# Redesigning a nanobody against a DUF2007 domain: a residue-by-residue review

E67 is the residue to know first on this target, a bacterial DUF2007 domain-containing protein. It is an acidic side chain on a helix near the end of the chain, and much of the binder's CDR3 gathers around it. In the starting nanobody, Y101 and Y114 hydrogen-bond to E67, K113 forms a salt bridge with it, and Y100 rests against it and L66.

The rest of the site is mixed. CDR1 lies over K16, R19, L20 and M69, with F30 in the greasy part. N54 in CDR2 reaches S11, I12, K16 and K49, while Y102 in CDR3 pairs backbone to backbone with L8 on a strand.

All of this is computed: both the structures and the verdicts come from a model's judgment of the interface, and nothing has been measured at the bench. Each candidate alters the running best, and replaces it only if it ranks ahead. Binder residues are numbered sequentially along the chain.

Target sequence: MDNREVMLIDSIDKAKKDRLEKLLLKNNISYFERSKGDHGFFSKSSNRKYSIYVHIDSLERAKSILEEM

Starting nanobody: QVQLQESGGGLVQAGGSLRLSCAASGRTLFLGNMGWFRQAPGKEREFVATINVNSGSTYYTDSVKGRFTISRDNAKNTVYLQMNSLKPDDTAVYYCAANYYYSGSPSGEEGYKYWGQGTQVTVSS

## Y102W

Y102W, in CDR3, is predicted to impair binding, so the starting design remains the running best. Y102 touches the target's M7 and shares a backbone-to-backbone hydrogen bond with L8. W102 keeps both, and neighboring Y101 even gains contact with L8. The contacts therefore do not explain the loss.

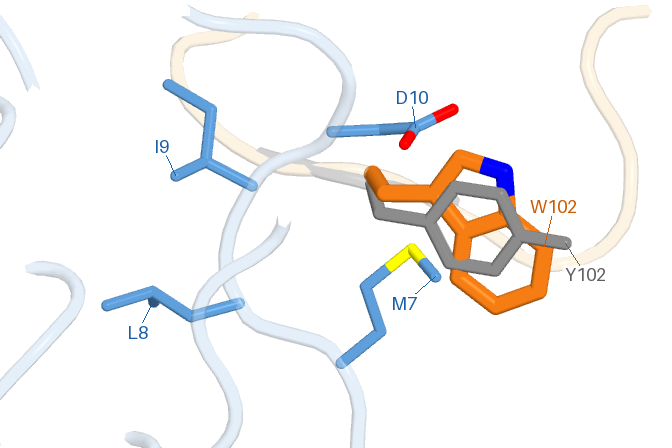
Close-up of Y102W, with the old side chain in gray, the new one in orange and the target's M7, L8, I9 and D10 in blue. Here and below, any dashes link polar atoms that lie close in one sampled model; the description keeps to bonds found in a majority of the models.

## N33A

N33A, in CDR1, comes out behind in the prediction and is dropped. N33 has no lasting contact with the target in the running best, and the model does not place A33 reliably. Nothing at the interface accounts for the result; an indirect effect within the binder is possible but not shown.

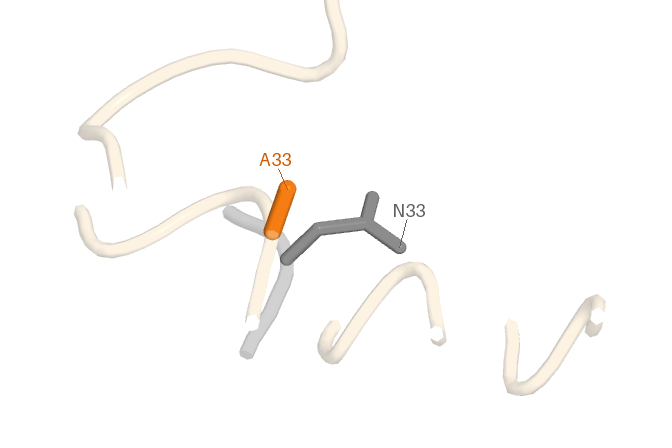
Close-up of N33A, where no target residue is near enough to be drawn.

## S55G + Y101F

Together, S55G in CDR2 and Y101F in CDR3 make predicted binding much weaker, and neither is kept. S55 only grazes the target's S11, whereas Y101 lies against K63 and E67 and hydrogen-bonds to E67. Neither new residue is placed dependably. Phenylalanine lacks the hydroxyl needed for that hydrogen bond and adds no surface in return, a likely part of the cost, though the pair leaves the shares unsettled.

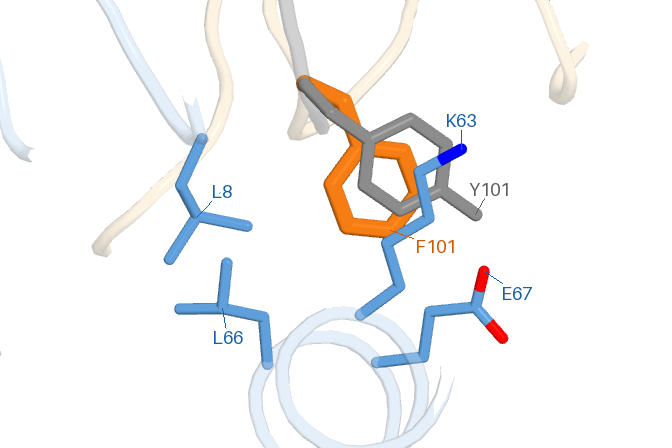
Close-up of Y101F beside the target's L8, K63, L66 and E67.

## L29I + N54Q

With L29I in CDR1 and N54Q in CDR2, predicted affinity is lower, and the running best stands. L29 uses its backbone to hydrogen-bond with the target's K16 and M69; I29 loses both bonds and its contact with M69, keeping only K16 and R19. Q54 still touches S11 and I12 and hydrogen-bonds to K16, but the backbone bond from position 54 to K49 is gone. Lost backbone bonding probably matters here, though not at a position that can be singled out.

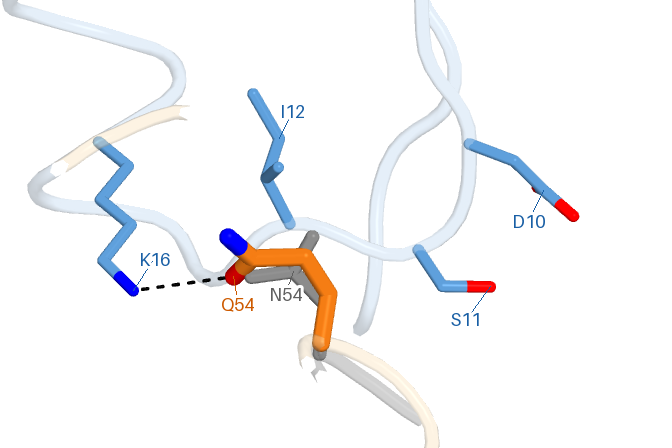
Close-up of N54Q beside the target's D10, S11, I12 and K16.

## F30W + N52D

F30W in CDR1 and N52D in CDR2 are disfavored by the calculation as a pair, and the running best is unchanged. F30 sits among the target's I9, K16, L20, L66 and M69, while N52 is only marginally in reach of D10. The model gives no trustworthy position for either replacement. A new negative charge near D10 may contribute, but the effect of the larger ring at position 30 cannot be separated from it.

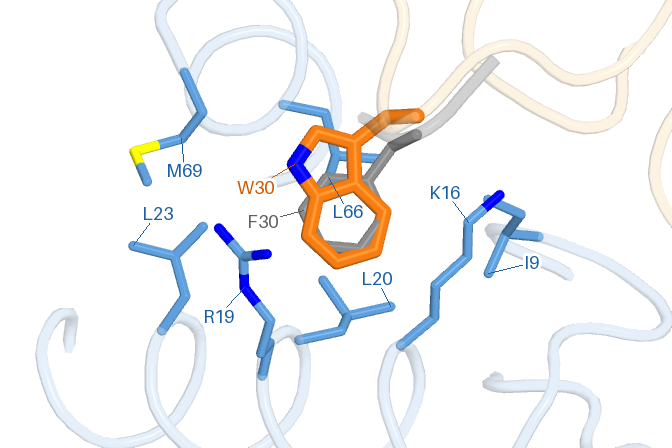
Close-up of F30W beside the target's I9, K16, R19, L20, L23, L66 and M69.

## K113E

K113E, in CDR3, weakens predicted binding and is not carried forward. K113 rests on the target's E67 and forms a salt bridge with it. E113 has no dependable modelled position, but the likely reason is plain: the change puts a negative charge where a positive one was answering E67.

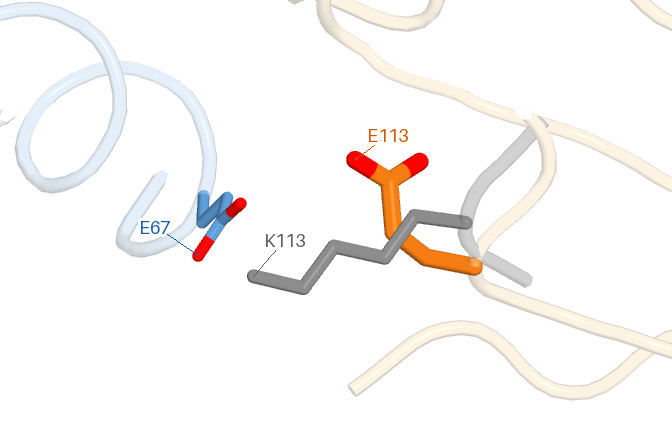
Close-up of K113E beside the target's E67.

## R27P + L29P

The CDR1 pair R27P and L29P comes out far behind in the prediction, and both prolines are discarded. The side chain of R27 hydrogen-bonds to the backbone of the target's E68, and L29 bonds through its own backbone to K16 and M69. Neither proline is placed with any certainty. Proline stiffens a chain and limits its backbone hydrogen bonding, which probably suits this stretch badly; the two positions are not tested apart.

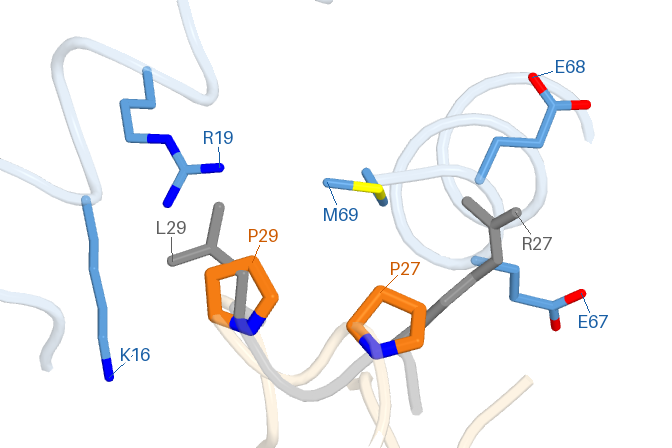
Close-up of R27P and L29P beside the target's K16, R19, E67, E68 and M69.

## S55D + Y101I

S55D in CDR2 and Y101I in CDR3 together are predicted to impair binding, so the running best is still the starting design. S55 has only a glancing contact with the target's S11; Y101 covers K63 and E67 and hydrogen-bonds to E67. The new contacts cannot be read with confidence. Isoleucine has neither an aromatic ring nor a hydroxyl to offer E67, which may explain the loss, although S55D is not cleared by this pair.

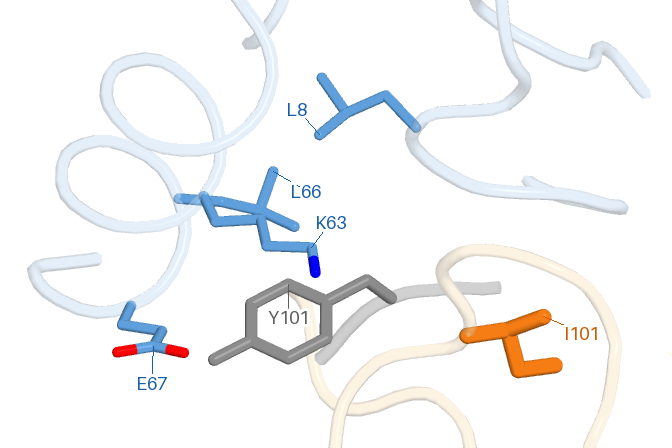
Close-up of Y101I beside the target's L8, K63, L66 and E67.

## T28V + Y101W

With T28V in CDR1 and Y101W in CDR3, predicted binding is stronger, and both changes enter the running best. Residue 28 brushes the target's M69 before and after. W101 gives up the hydrogen bond to E67 but spreads over L8, K63, L66 and E67. Q1 also comes to rest on E67, while K113 keeps its salt bridge there but loses closer contact. The wider aromatic surface is the likelier source of the gain, though T28V is not ruled out.

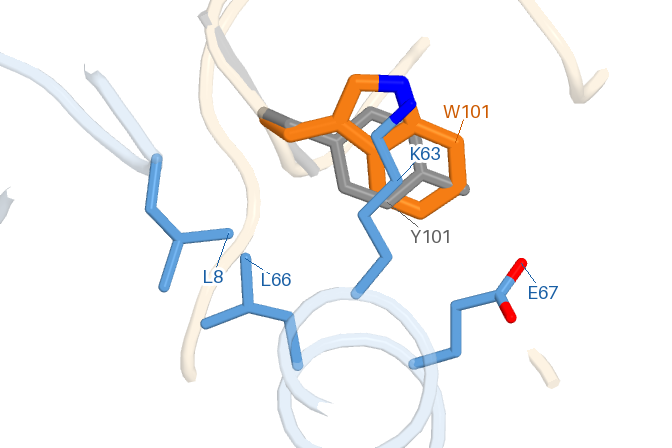
Close-up of Y101W beside the target's L8, K63, L66 and E67.

## R27S + S55D

R27S in CDR1 and S55D in CDR2 are favored by the calculation, and both join the running best. The R27 side chain hydrogen-bonds to the backbone of the target's E68; S27 bonds instead to the backbone of E67 and still touches E68 and M69. D55 gains a hydrogen bond and fuller contact with S11, and Q1 now pairs with E67 backbone to backbone. Small or polar side chains seem to suit both spots, but the pair does not say which matters more.

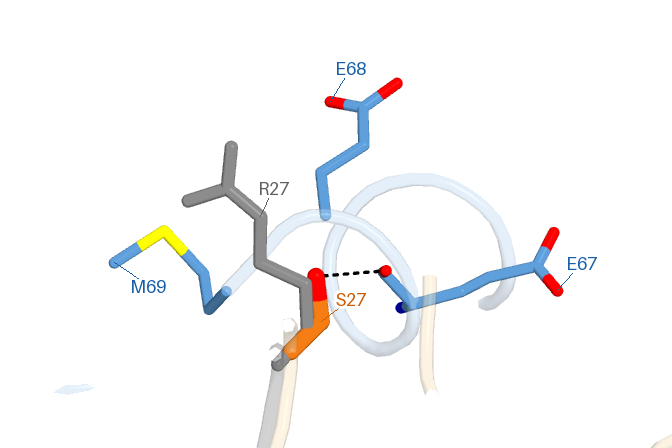
Close-up of R27S beside the target's E67, E68 and M69.

## W101R

W101R, in CDR3, makes predicted affinity much lower, and W101 stays. The tryptophan covers the target's L8, K63, L66 and E67; the arginine has no reliable modelled position. Although E67 is acidic, a charged, flexible chain probably cannot replace the aromatic surface lying over its neighbors.

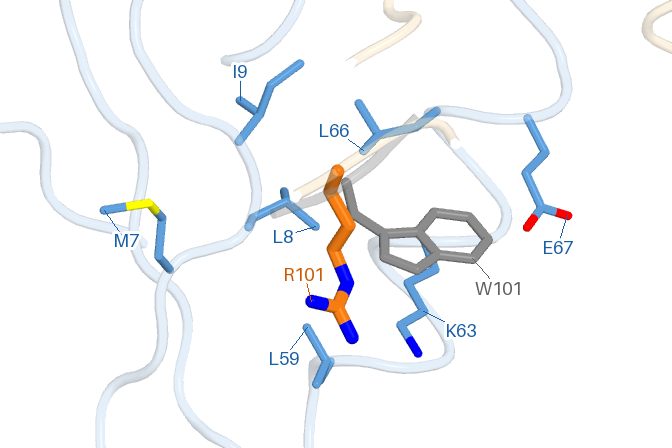
Close-up of W101R beside the target's M7, L8, I9, L59, K63, L66 and E67.

## L29Y

L29Y, in CDR1, is predicted to improve binding, and it becomes part of the running best. L29 here touches the target's M69 and makes a backbone hydrogen bond to K16. Y29 retains both and adds side-chain contact with K16 and R19, at the price of F30's contact with K16. The larger aromatic ring probably helps by covering more of this basic patch.

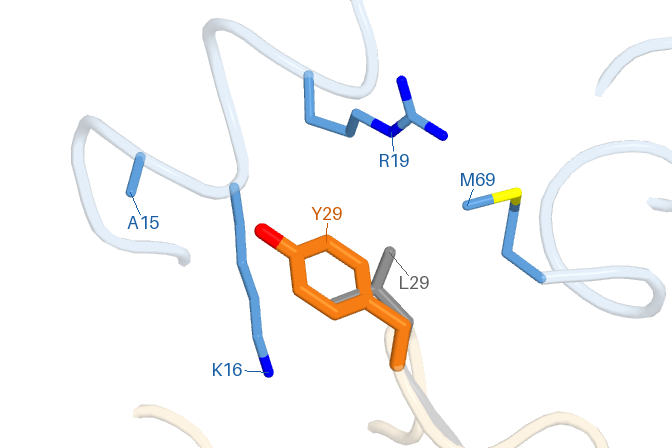
Close-up of L29Y beside the target's A15, K16, R19 and M69.

## Y29L + Y114W

Y29L in CDR1 with Y114W in CDR3 leaves predicted binding much weaker, and neither is adopted. Y29 touches K16, R19 and M69 on the target, and Y114 hydrogen-bonds to E67; the replacements are not placed reliably. Y29L alone would simply restore the previous running best, a smaller step down, so Y114W probably adds a loss of its own.

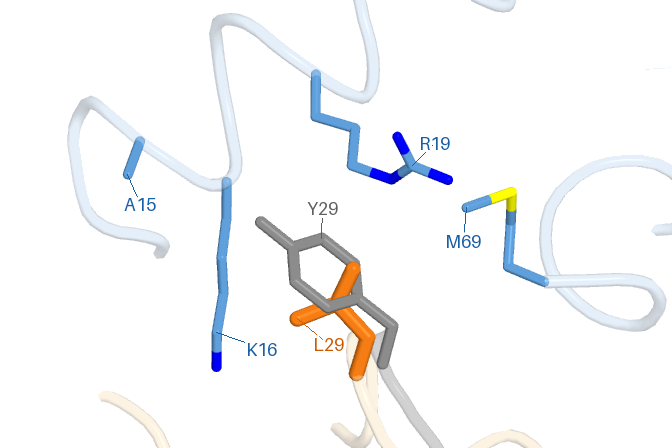
Close-up of Y29L, from the pair with Y114W, beside the target's A15, K16, R19 and M69.

## Y29L + Y100F

Y29L in CDR1 plus Y100F in CDR3 ranks far behind in the prediction, and the running best holds. L29 keeps its backbone bond to the target's K16 and its contact with R19 and M69, but its side chain leaves K16. F100 touches L66 and E67 just as Y100 does. F30 gains I9 and K16, while Q1 loses its backbone pairing with E67. Since Y29L alone is a smaller step back, the missing hydroxyl at position 100 probably costs something, though the contacts do not show how.

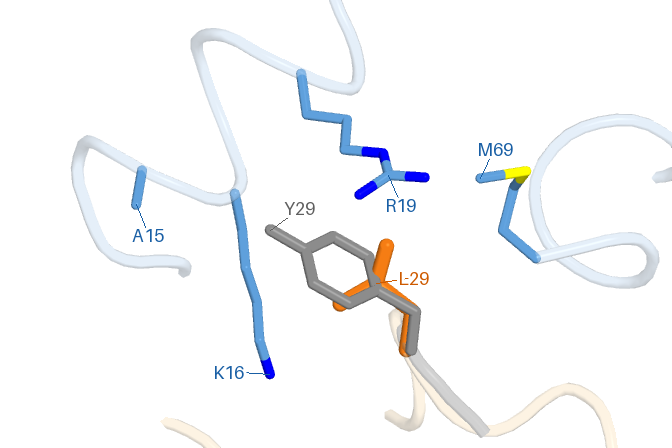
Close-up of Y29L, from the pair with Y100F, beside the target's A15, K16, R19 and M69.

## W101L + Y102I

W101L and Y102I, adjacent in CDR3, are strongly disfavored by the calculation and go no further. L101 keeps the target's L8 and K63 but loses L66 and E67. I102 gives up M7 and the backbone pairing with L8, touching D10 instead, and Y114 loses its hydrogen bond to E67. F30 trades L23 for I9, and Y29 gains a backbone pairing with M69, which evidently does not compensate. Losing two aromatic side chains at once is a plausible cause, not divisible between them.

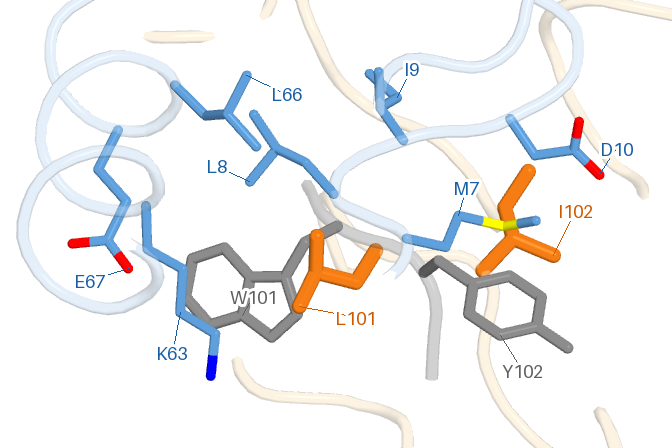
Close-up of W101L and Y102I beside the target's M7, L8, I9, D10, K63, L66 and E67.

## D55S

D55S, in CDR2, leaves predicted binding about the same, so D55 remains in the running best. S55 loses the hydrogen bond to the target's S11 and merely skims it, and S27 loses contact with E68. That bond seems to be worth little here, which suggests R27S brought most of the gain when the two arrived together.

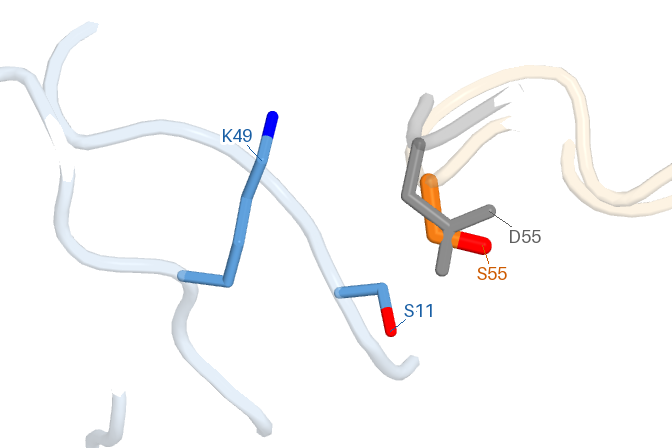
Close-up of D55S beside the target's S11 and K49.

## F30L + Y100F

F30L in CDR1 and Y100F in CDR3 together make predicted binding far weaker, and the running best keeps both aromatics. F30 nestles among the target's L20, L23, L66 and M69, and Y100 lies on L66 and E67. Neither replacement has a dependable position. Leucine's lack of an aromatic ring may hurt, but Y100F could account for much of the loss.

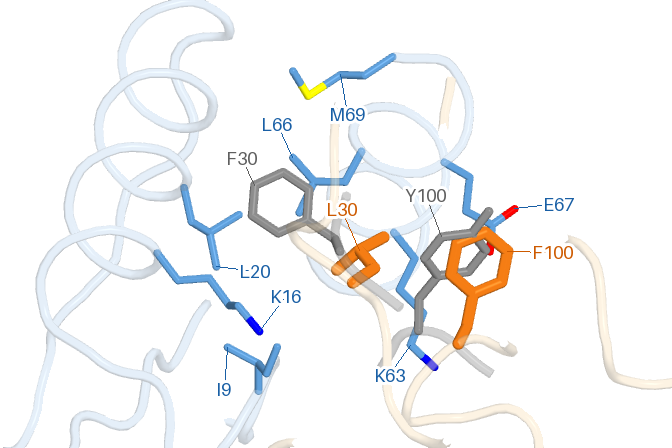
Close-up of F30L and Y100F beside the target's I9, K16, L20, K63, L66, E67 and M69.

## The overall best

The best design carries R27S, T28V, L29Y, S55D and Y101W, and its predicted binding is far stronger than the starting nanobody's.

Final nanobody: QVQLQESGGGLVQAGGSLRLSCAASGSVYFLGNMGWFRQAPGKEREFVATINVNDGSTYYTDSVKGRFTISRDNAKNTVYLQMNSLKPDDTAVYYCAANYWYSGSPSGEEGYKYWGQGTQVTVSS

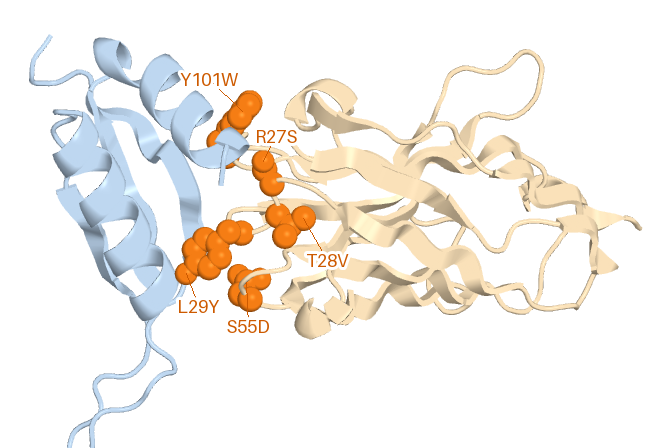
The whole final complex, with the target in pale blue, the binder in pale orange and the side chains that differ from the start as orange spheres.

## What this target wants from a binder

The predictions favor a CDR3 that meets E67 with complementary chemistry and covers its neighbors with aromatic rings. Position 101 wants a broad aromatic: tryptophan ranks ahead of tyrosine, albeit alongside T28V, and arginine alone is a large step back. Position 113 wants a positive charge, and glutamate should be avoided there. Tyrosine is the safe choice at 102, where even tryptophan falls behind, and probably at 100 and 114, whose replacements were only tried in pairs.

In CDR1, position 29 favors tyrosine over leucine, reaching K16, R19 and M69. A small polar serine at 27 looks favorable, and proline at 27 and 29 together is best avoided. Phenylalanine at 30 fits the greasy pocket; tryptophan and leucine there both appear in losing pairs, so the case against each is incomplete. N33 is worth keeping, even without a visible reason.

In CDR2, N54 is the anchor, reaching S11, I12, K16 and K49, and glutamine is doubtful there. Position 55 accepts serine or aspartate about equally, so effort is better spent elsewhere.